A lone cysteine sits at the end of a helix in the target, an AraC/XylS-type helix-turn-helix domain-containing protein from Actinomycetes. The binder was an antibody Fv whose heavy chain (HC) and light chain (LC) were each numbered sequentially. All structures and binding effects were computed, not measured, and may be mistaken.

Target sequence: MLEIQARVRRLARATVGDPVHRYAGDDPALHQAVSMARHIARHFREPITVADVAAAANVHPTYAMTQFRKVVRTTIGDYVKLHRLAEARRLLVTTDLPASQVAAAAGFGSISRFYRVFTDACGTTPARFRHGRAL

Starting binder: VH: EVKLLESGGGLVKPGGSLKLSCTASGITNFSYAMSWVRQIPEKRLEWVASINLFGDTQYPDSVAGRFTISRDNVRNILYLQMSSLRSEDTALYYCARGVFGEYWGQGTLVTVSS VL: DIVMTQAAFSNPVTLGTSASISCRSTKSLVDEDGNILLYWYLQKPGQSPQLLIYQDRNRFSGVPNRFSSSGSGTDFTLRISRVEAEDVGVYYCAQNEDVFLTFGGGTKLEIK

The two are predicted to dock like this:
């Protein structure tokens, strides 16, 4: 599991703490970042814009980009890629779908972008990953 | 611009351990696979570890079971834990972005000697 | 294991002329999608390696167009037109078709 996803889970726990036993973390920027991360987790398979993510937290897109990076320690775009890559890896292992259908189902706009993004992040091609040659 | 800086090299006796670090600036390493590559002076380059975005790791047989690559994507730090060191592990150790090395650091020297 | 083979030295070249550096692999470097997983690096004296060419034909950012690479699935050639003094160093080929990145032994480019 990625350290970024673990960070988001810890941040989410800090925002949902029991009001009677609340310890800390009543920070609007924290709540906004968690709301944006949840929106991305639910909608990454669809076309998604920074404006959509910002609206989920009731903030302006410029503020959303800055605060998400500060709090989550990655960009909104890279967090969307993280979810799409994780879904693609799962589909490559659990299905026989051709790479073009894996790309579409995971939310990538084209097969060529899928191959580039997957290879850069995973260190192997989608074809090699499926056949157990992952680096 | 991507800048990588290794640290943690030094002199160690056979059987000893060292932990190398690599800090990255100019990008997040979040979206990229990372590698360690070593070089004995005037000899060939040898890949010794890689780790991808999801924490999958790979090692050649020469170091498998003795070296462990890890990363902290929040802090942008790459690590190489070396154990059971041997004289043949003496080399300049580079960190590199990507399994094929798009960007390289300056290297940190590890000397394993009695 | 894939073995990458290079001659240790190129023939010395005169500044301003062309040089060629050969690399051979024991196995085809063409993947299932047709990508050629061959890479070229230059290590200048006293420096770390720098990427020149990725996936056979693509120059890395900032690499002059006088560097080019060509080849089949097992035989590859790096060409340097109009060699300059700063091109001196050791040229490595490497493969990433198999699970592991492996490097050739390096070819030293010498100027007459």
């Amino acid at each position: 599991m990625l350290e970024i996803q673990a960070r988001v889970r810890r941040l989410a726990r800090a925002t949902v703490g029991d009001p009677v036993h609340r310890y800390a973390g009543d920070d609007p920027a924290l709540h906004q970042a968690v709301s944006m991360a949840r929106h991305i987790a639910r909608h990454f398979r669809e076309p998604i814009t920074v404006a959509d993510v910002a609206a989920a937290a009731n903030v302006h897109p410029t503020y959303a980009m800055t605060q998400f990076r500060k709090v989550v320690r990655t960009t909104i775009g890279d967090y969307v890629k993280l979810h799409r890559l994780a879904e693609a890896r799962r589909l490559l292992v659990t299905t026989d779908l051709p790479a073009s259908q894996v790309a579409a189902a995971a939310g990538f706009g084209s097969i060529s972008r899928f191959y580039r993004v997957f290879t850069d992040a995973c260190g192997t091609t989608p074809a090699r990953f499926r056949h157990g040659r992952a680096l | 611009e991507v800048k990588l800086l290794e640290s943690g090299g030094g002199l160690v006796k056979p059987g000893g351990s060292l932990k190398l670090s690599c800090t990255a600036s100019g990008i997040t390493n979040f979206s990229y696979a990372m590698s360690w590559v070593r070089q004995i002076p005037e000899k060939r380059l040898e890949w010794v570890a890689s780790i991808n975005l999801f924490g999958d790791t790979q090692y050649p047989d020469s170091v498998a079971g003795r070296f462990t690559i890890s990363r902290d994507n929040v802090r942008n730090i790459l690590y190489l834990q070396m154990s059971s060191l041997r004289s043949e592990d003496t080399a300049l150790y580079y960190c590199a972005r990507g399994v094929f090395g798009e960007y390289w650091g300056q290297g940190t020297l590890v000397t394993v000697s009695s | 294991d894939i073995v990458m083979t290079q001659a240790a030295f190129s023939n010395p070249v005169t500044l301003g002329t062309s040089a060629s550096i050969s690399c051979r692999s024991t196995k085809s470097l063409v993947d299932e999608d047709g990508n050629i997983l061959l890479y070229w690096y230059l290590q200048k004296p006293g420096q770390s390696p720098q990427l020149l060419i990725y996936q056979d034909r693509n120059r890395f950012s900032g690499v002059p167009n006088r560097f080019s690479s060509s080849g089949s699935g097992t035989d590859f050639t790096l060409r340097i037109s109009r060699v300059e003094a700063e091109d001196v160093g050791v040229y490595y080929c490497a493969q990433n078709e198999d699970v592991f990145l492996t490097f050739g032994g390096g070819t030293k480019l010498e100027i007459k």

Initially, HC CDR-H2 lay against that cysteine, target C122, while CDR-H1 reached target D78 and D120, and the LC met target Y115 and R128. Each candidate was compared with the reference, the best design up to that point.

The first candidate, HC T28R with HC N52M, was predicted to perform worse than the reference. HC T28, in CDR-H1, had only grazed the target, whereas HC N52, in CDR-H2, had hydrogen-bonded to the backbone of target C122. Methionine cannot replicate that bond, a possible cause, but the candidate could not be placed reliably.

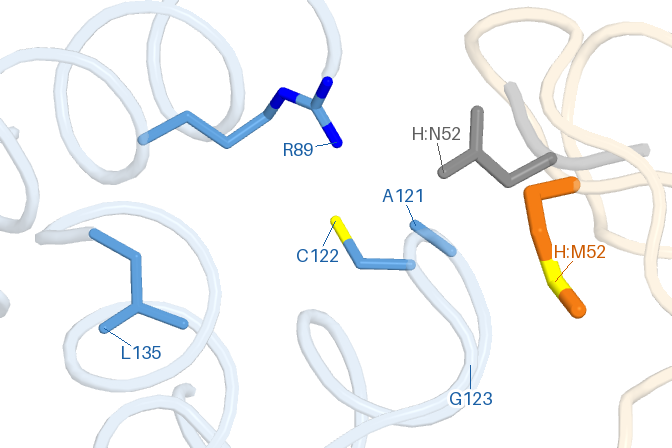
HC N52M is shown near target A121, C122 and G123, with the old side chain gray, the new one orange and target residues blue. Here and below, any dashes link polar atoms that lie close in one sampled model; the description keeps to bonds found in a majority of the models.

HC F54I with LC N96D probably impaired recognition severely, per the model. The HC F54 ring, in CDR-H2, had covered target L82, L85, A86, R89 and C122, and LC N96, in CDR-L3, had made a backbone hydrogen bond to target R128. Isoleucine may be too small for that patch, although again no trustworthy pose emerged.

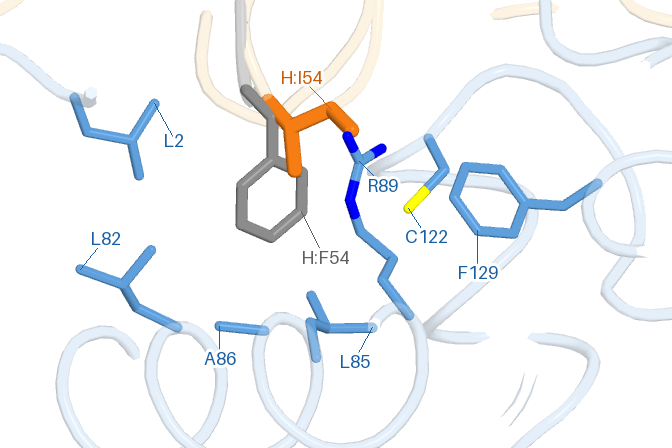
HC F54I is shown near target L82, L85 and C122, with the variant laid onto the earlier pose.

With HC L53M, the binder was expected to grip the target more tightly. This CDR-H2 position kept its backbone hydrogen bond to target A121, while its side chain exchanged target L2 for L82 and L85. The longer, flexible methionine apparently reached the hydrophobic helix face better. The candidate became the reference.

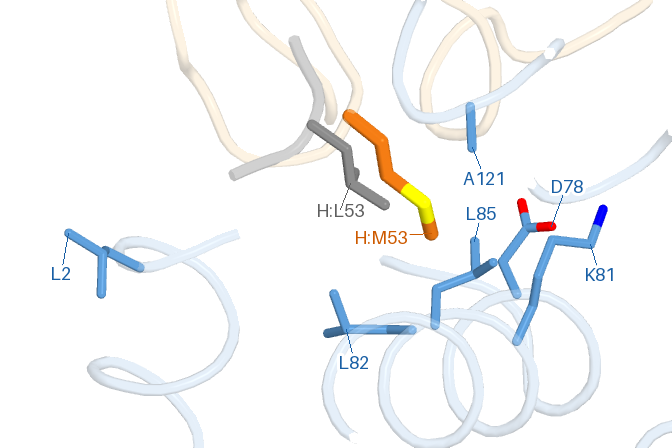
HC L53M is shown with target L2, L82, L85 and A121.

Together, HC Y32V, HC G55K and LC E97P probably lowered modelled affinity sharply. HC V32, in CDR-H1, still touched target D120, and HC K55, in CDR-H2, gained a salt bridge to target E3. In CDR-L3, however, proline, which lacks an amide hydrogen, lost the backbone bond to target R128. LC D98 paired with that arginine instead, and HC F54 left target L82. The lost contacts may have outweighed the new charge pairs.

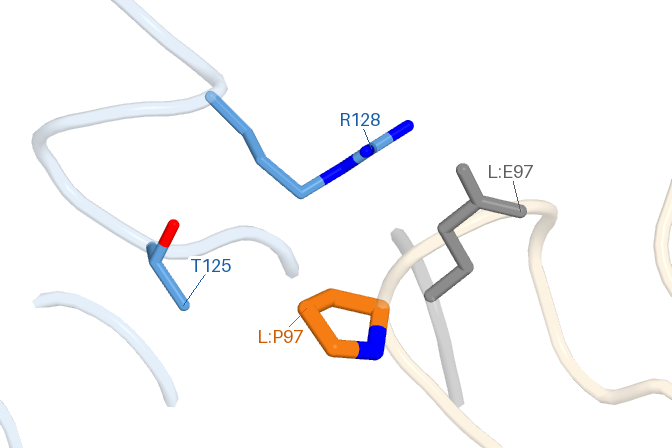
LC E97P is shown beside target T125 and R128, with the old binder laid onto the new pose.

The predicted affinity of a candidate carrying HC Y32W, HC D56E and LC E32S came out behind the reference. The bulkier HC W32 only brushed target D120, where tyrosine had rested. HC E56, in CDR-H2, preserved the salt bridge to target R89, and LC position 32, in CDR-L1, remained peripheral. Despite gains elsewhere, LC N96 lost its bond to target R128, which may have contributed.

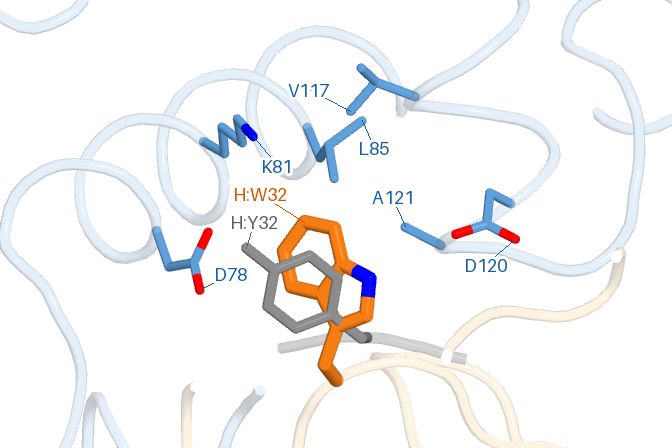
HC Y32W is shown near target K81, D120 and A121, with the old binder laid onto the new pose.

HC Y32N alone was predicted to perform worse against the target. Asparagine stayed against target D120 and added a hydrogen bond to it, while neighboring HC residues gained contacts with target T74, D78 and K81. These contacts did not explain the decline; tyrosine may have helped to shape CDR-H1.

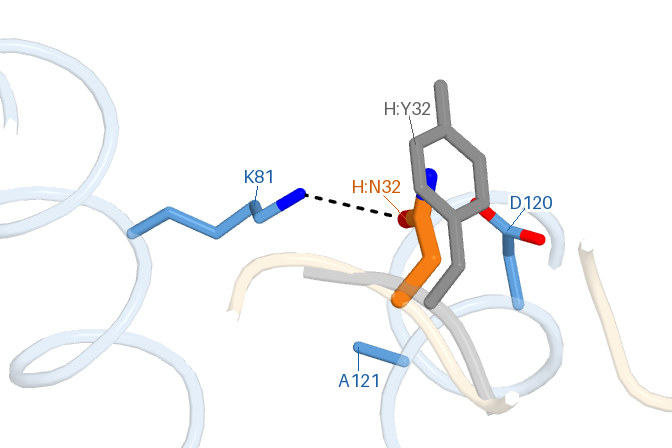
HC Y32N is shown with target K81, D120 and A121.

Per the model, HC V99F with LC N35Y probably enhanced recognition. In CDR-H3, phenylalanine extended valine's footprint on target T119 and G123 to T124 and T125. In CDR-L1, tyrosine settled against target Y115, where asparagine had made no lasting contact. HC F100 and HC E102 also engaged target R116, and LC D31 hydrogen-bonded to target Y115. Both rings plausibly buried more surface, though their contributions were not separated. The pair was carried into the reference.

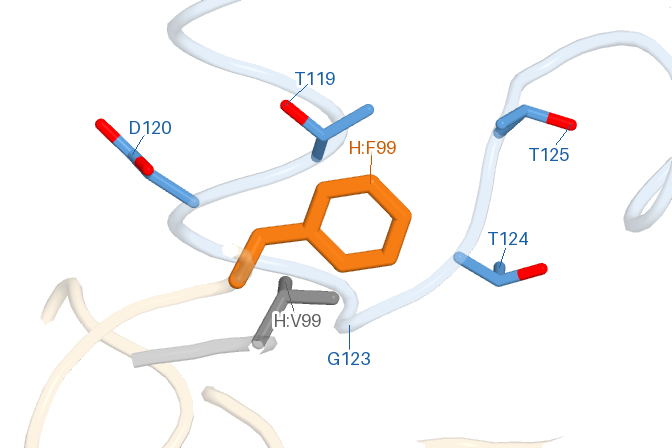
HC V99F is shown with target T119, G123, T124 and T125.

Once HC S31H, HC N52S and HC F99T were made, the expected grip was far looser. In CDR-H1, histidine traded serine's hydrogen bonds to target D78 and K81 for one to T74. The shorter HC S52 lost the bond to the target C122 backbone. HC T99 bonded to the backbone of target T119 and G123 but covered less of the adjoining loop. The new polar contacts seemingly could not replace the old fit.

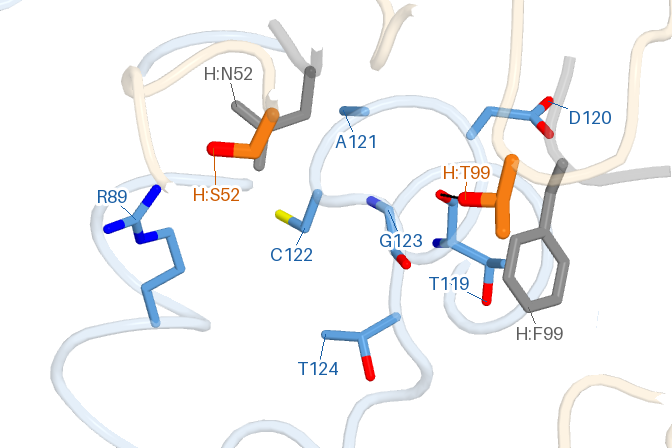
HC F99T and HC N52S are shown with target T119, C122, G123 and T124.

HC A33V, HC D56E and LC D98E together probably boosted computed affinity. In CDR-H1, valine retained the backbone bond to target D120 and added contact with target G123. The longer HC E56 bridged target R133 as well as R89, while LC position 98, in CDR-L3, still only skimmed target R128. HC F99 lost target T125. The HC swaps offered the likelier explanation, although E56 had not reached R133 in its earlier candidate. All three entered the reference.

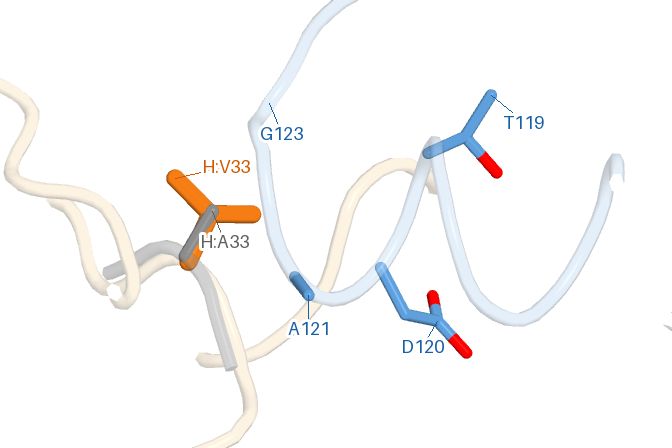
HC A33V is shown with target D120 and G123.

For HC F30Y, HC Y32R and HC M53L combined, predicted affinity fell behind. Adding a hydroxyl at position 30, in CDR-H1, coincided with losing target I4 and D78, and HC S31 lost its hydrogen bonds too. HC R32 formed a salt bridge with target D120, but HC L53 gave up target K81 and L82, consistent with the earlier preference for methionine.

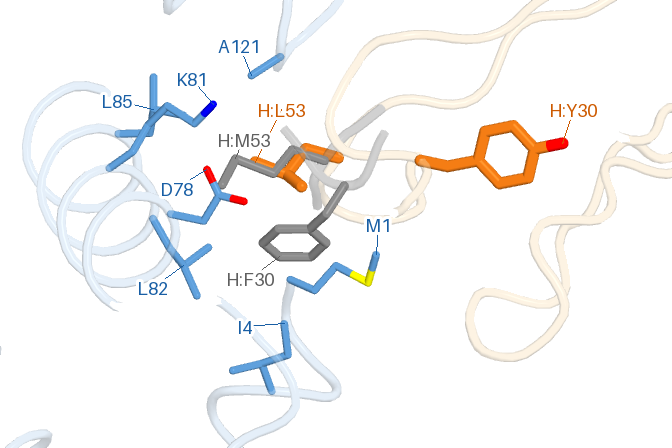
HC M53L and HC F30Y are shown with target I4, D78, K81 and L82.

The candidate with HC M53Q, HC G98K and LC Y35W was predicted to perform far worse. Glutamine kept the backbone bond to target A121 and added one to M1, but left K81 and L82. HC K98, in CDR-H3, formed a salt bridge with target D120, which glycine had hardly reached, and LC W35 touched target I111 besides Y115. HC F30 lost its contacts. Polarity at position 53 or crowding at 98 could have been responsible.

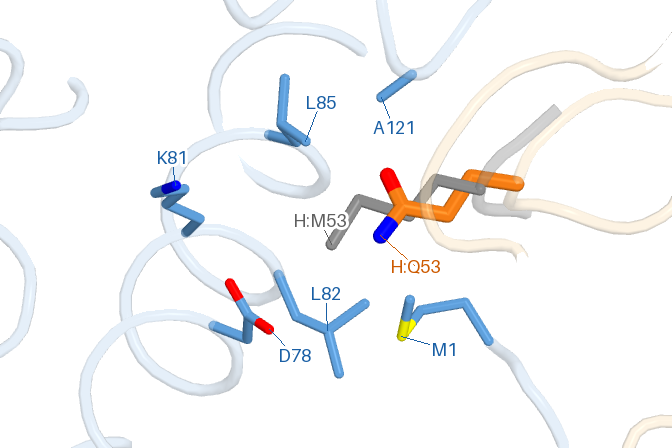
HC M53Q is shown with target M1, K81, L82 and A121.

HC V33L, HC F54M and LC E32I probably impaired recognition, according to the model. Leucine reproduced valine's contacts. Methionine gained a backbone bond to target M1 but surrendered L82, A86 and C122, again suggesting that this patch suited a broad ring. Isoleucine could not keep the hydrogen bond that LC E32 had by then formed with target H131, and LC D31 lost its bond to target Y115.

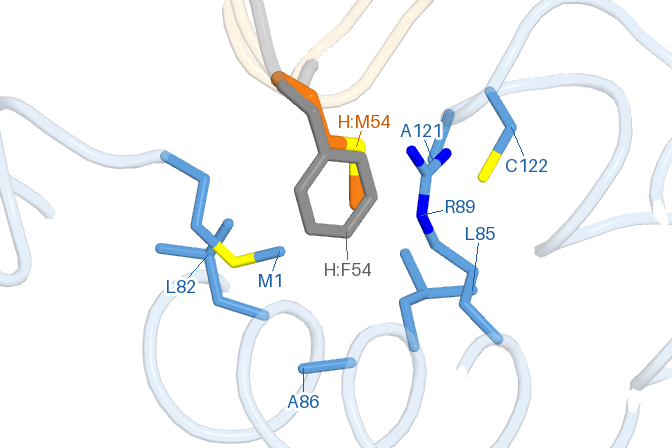
HC F54M is shown with target M1, L82, L85, A86 and C122.

With HC F100A and LC L37Q, the binder was expected to grip about as tightly as the reference. Alanine removed the CDR-H3 ring from target R116, while glutamine, in CDR-L1, turned a glancing contact with target Y115 into a hydrogen bond. Either the effects offset each other or both were small. The reference was retained.

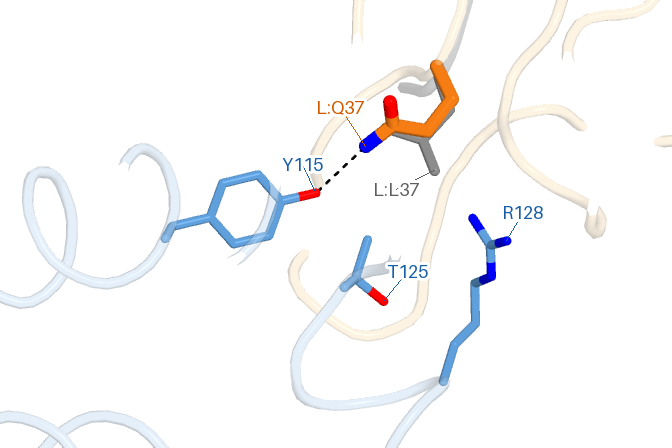
LC L37Q is shown with target Y115, T125 and R128.

HC Y32W with LC E97Y probably lowered modelled affinity. Tryptophan spread beyond target D120 to K81, V117 and A121, but HC F30 and HC S31 both lost target D78, and F30 also left I4, suggesting that the larger ring displaced CDR-H1. LC Y97 kept the backbone bond to target R128 but, being uncharged, forfeited glutamate's salt bridge.

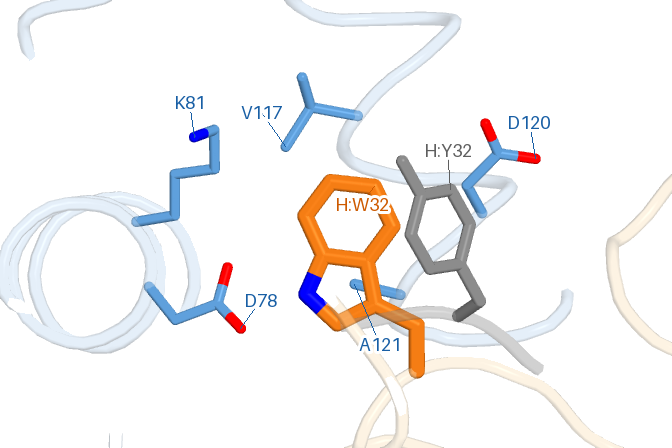
HC Y32W is shown with target D78, K81, V117, D120 and A121.

The best design therefore carried HC A33V, L53M, D56E and V99F with LC N35Y and D98E. It was predicted to bind far better than the starting binder, and its interface was modelled with confidence.

Final binder: VH: EVKLLESGGGLVKPGGSLKLSCTASGITNFSYVMSWVRQIPEKRLEWVASINMFGETQYPDSVAGRFTISRDNVRNILYLQMSSLRSEDTALYYCARGFFGEYWGQGTLVTVSS VL: DIVMTQAAFSNPVTLGTSASISCRSTKSLVDEDGYILLYWYLQKPGQSPQLLIYQDRNRFSGVPNRFSSSGSGTDFTLRISRVEAEDVGVYYCAQNEEVFLTFGGGTKLEIK

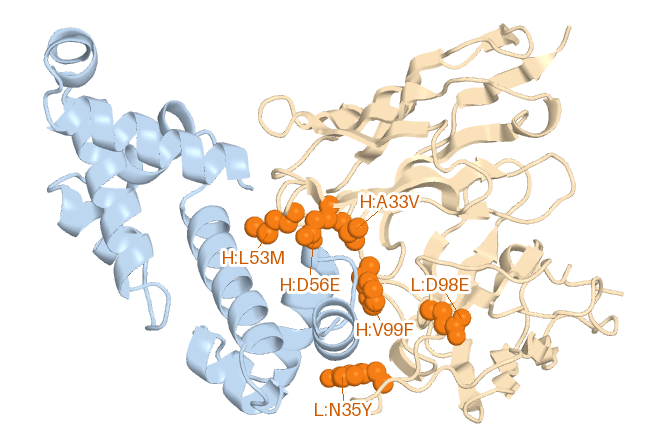
The final complex is shown with the target pale blue, the binder pale orange and side chains that differ from the start as orange spheres.

Overall, the predictions favored hydrophobic coverage of the target surface around L82 and C122, by methionine at HC 53 and phenylalanine at HC 54, anchored by backbone bonds from HC 33 and 53 to target D120 and A121. Single swaps supported only HC M53 and HC Y32 directly. Combined swaps suggested aromatic rings at HC 99, over the target G123 loop, and at LC 35, against target Y115. They also pointed to valine at HC 33 and to glutamates at HC 56, facing target R89 and R133, and LC 97, facing target R128.

The predictions further favored keeping HC F30 and S31 near target D78, and HC N52 bonded to the C122 backbone. They weighed against replacing HC Y32, removing the HC F54 ring, or placing a polar side chain at HC 53 or proline at LC 97. Added salt bridges to target D120 or E3 did not rescue candidates that lost established contacts.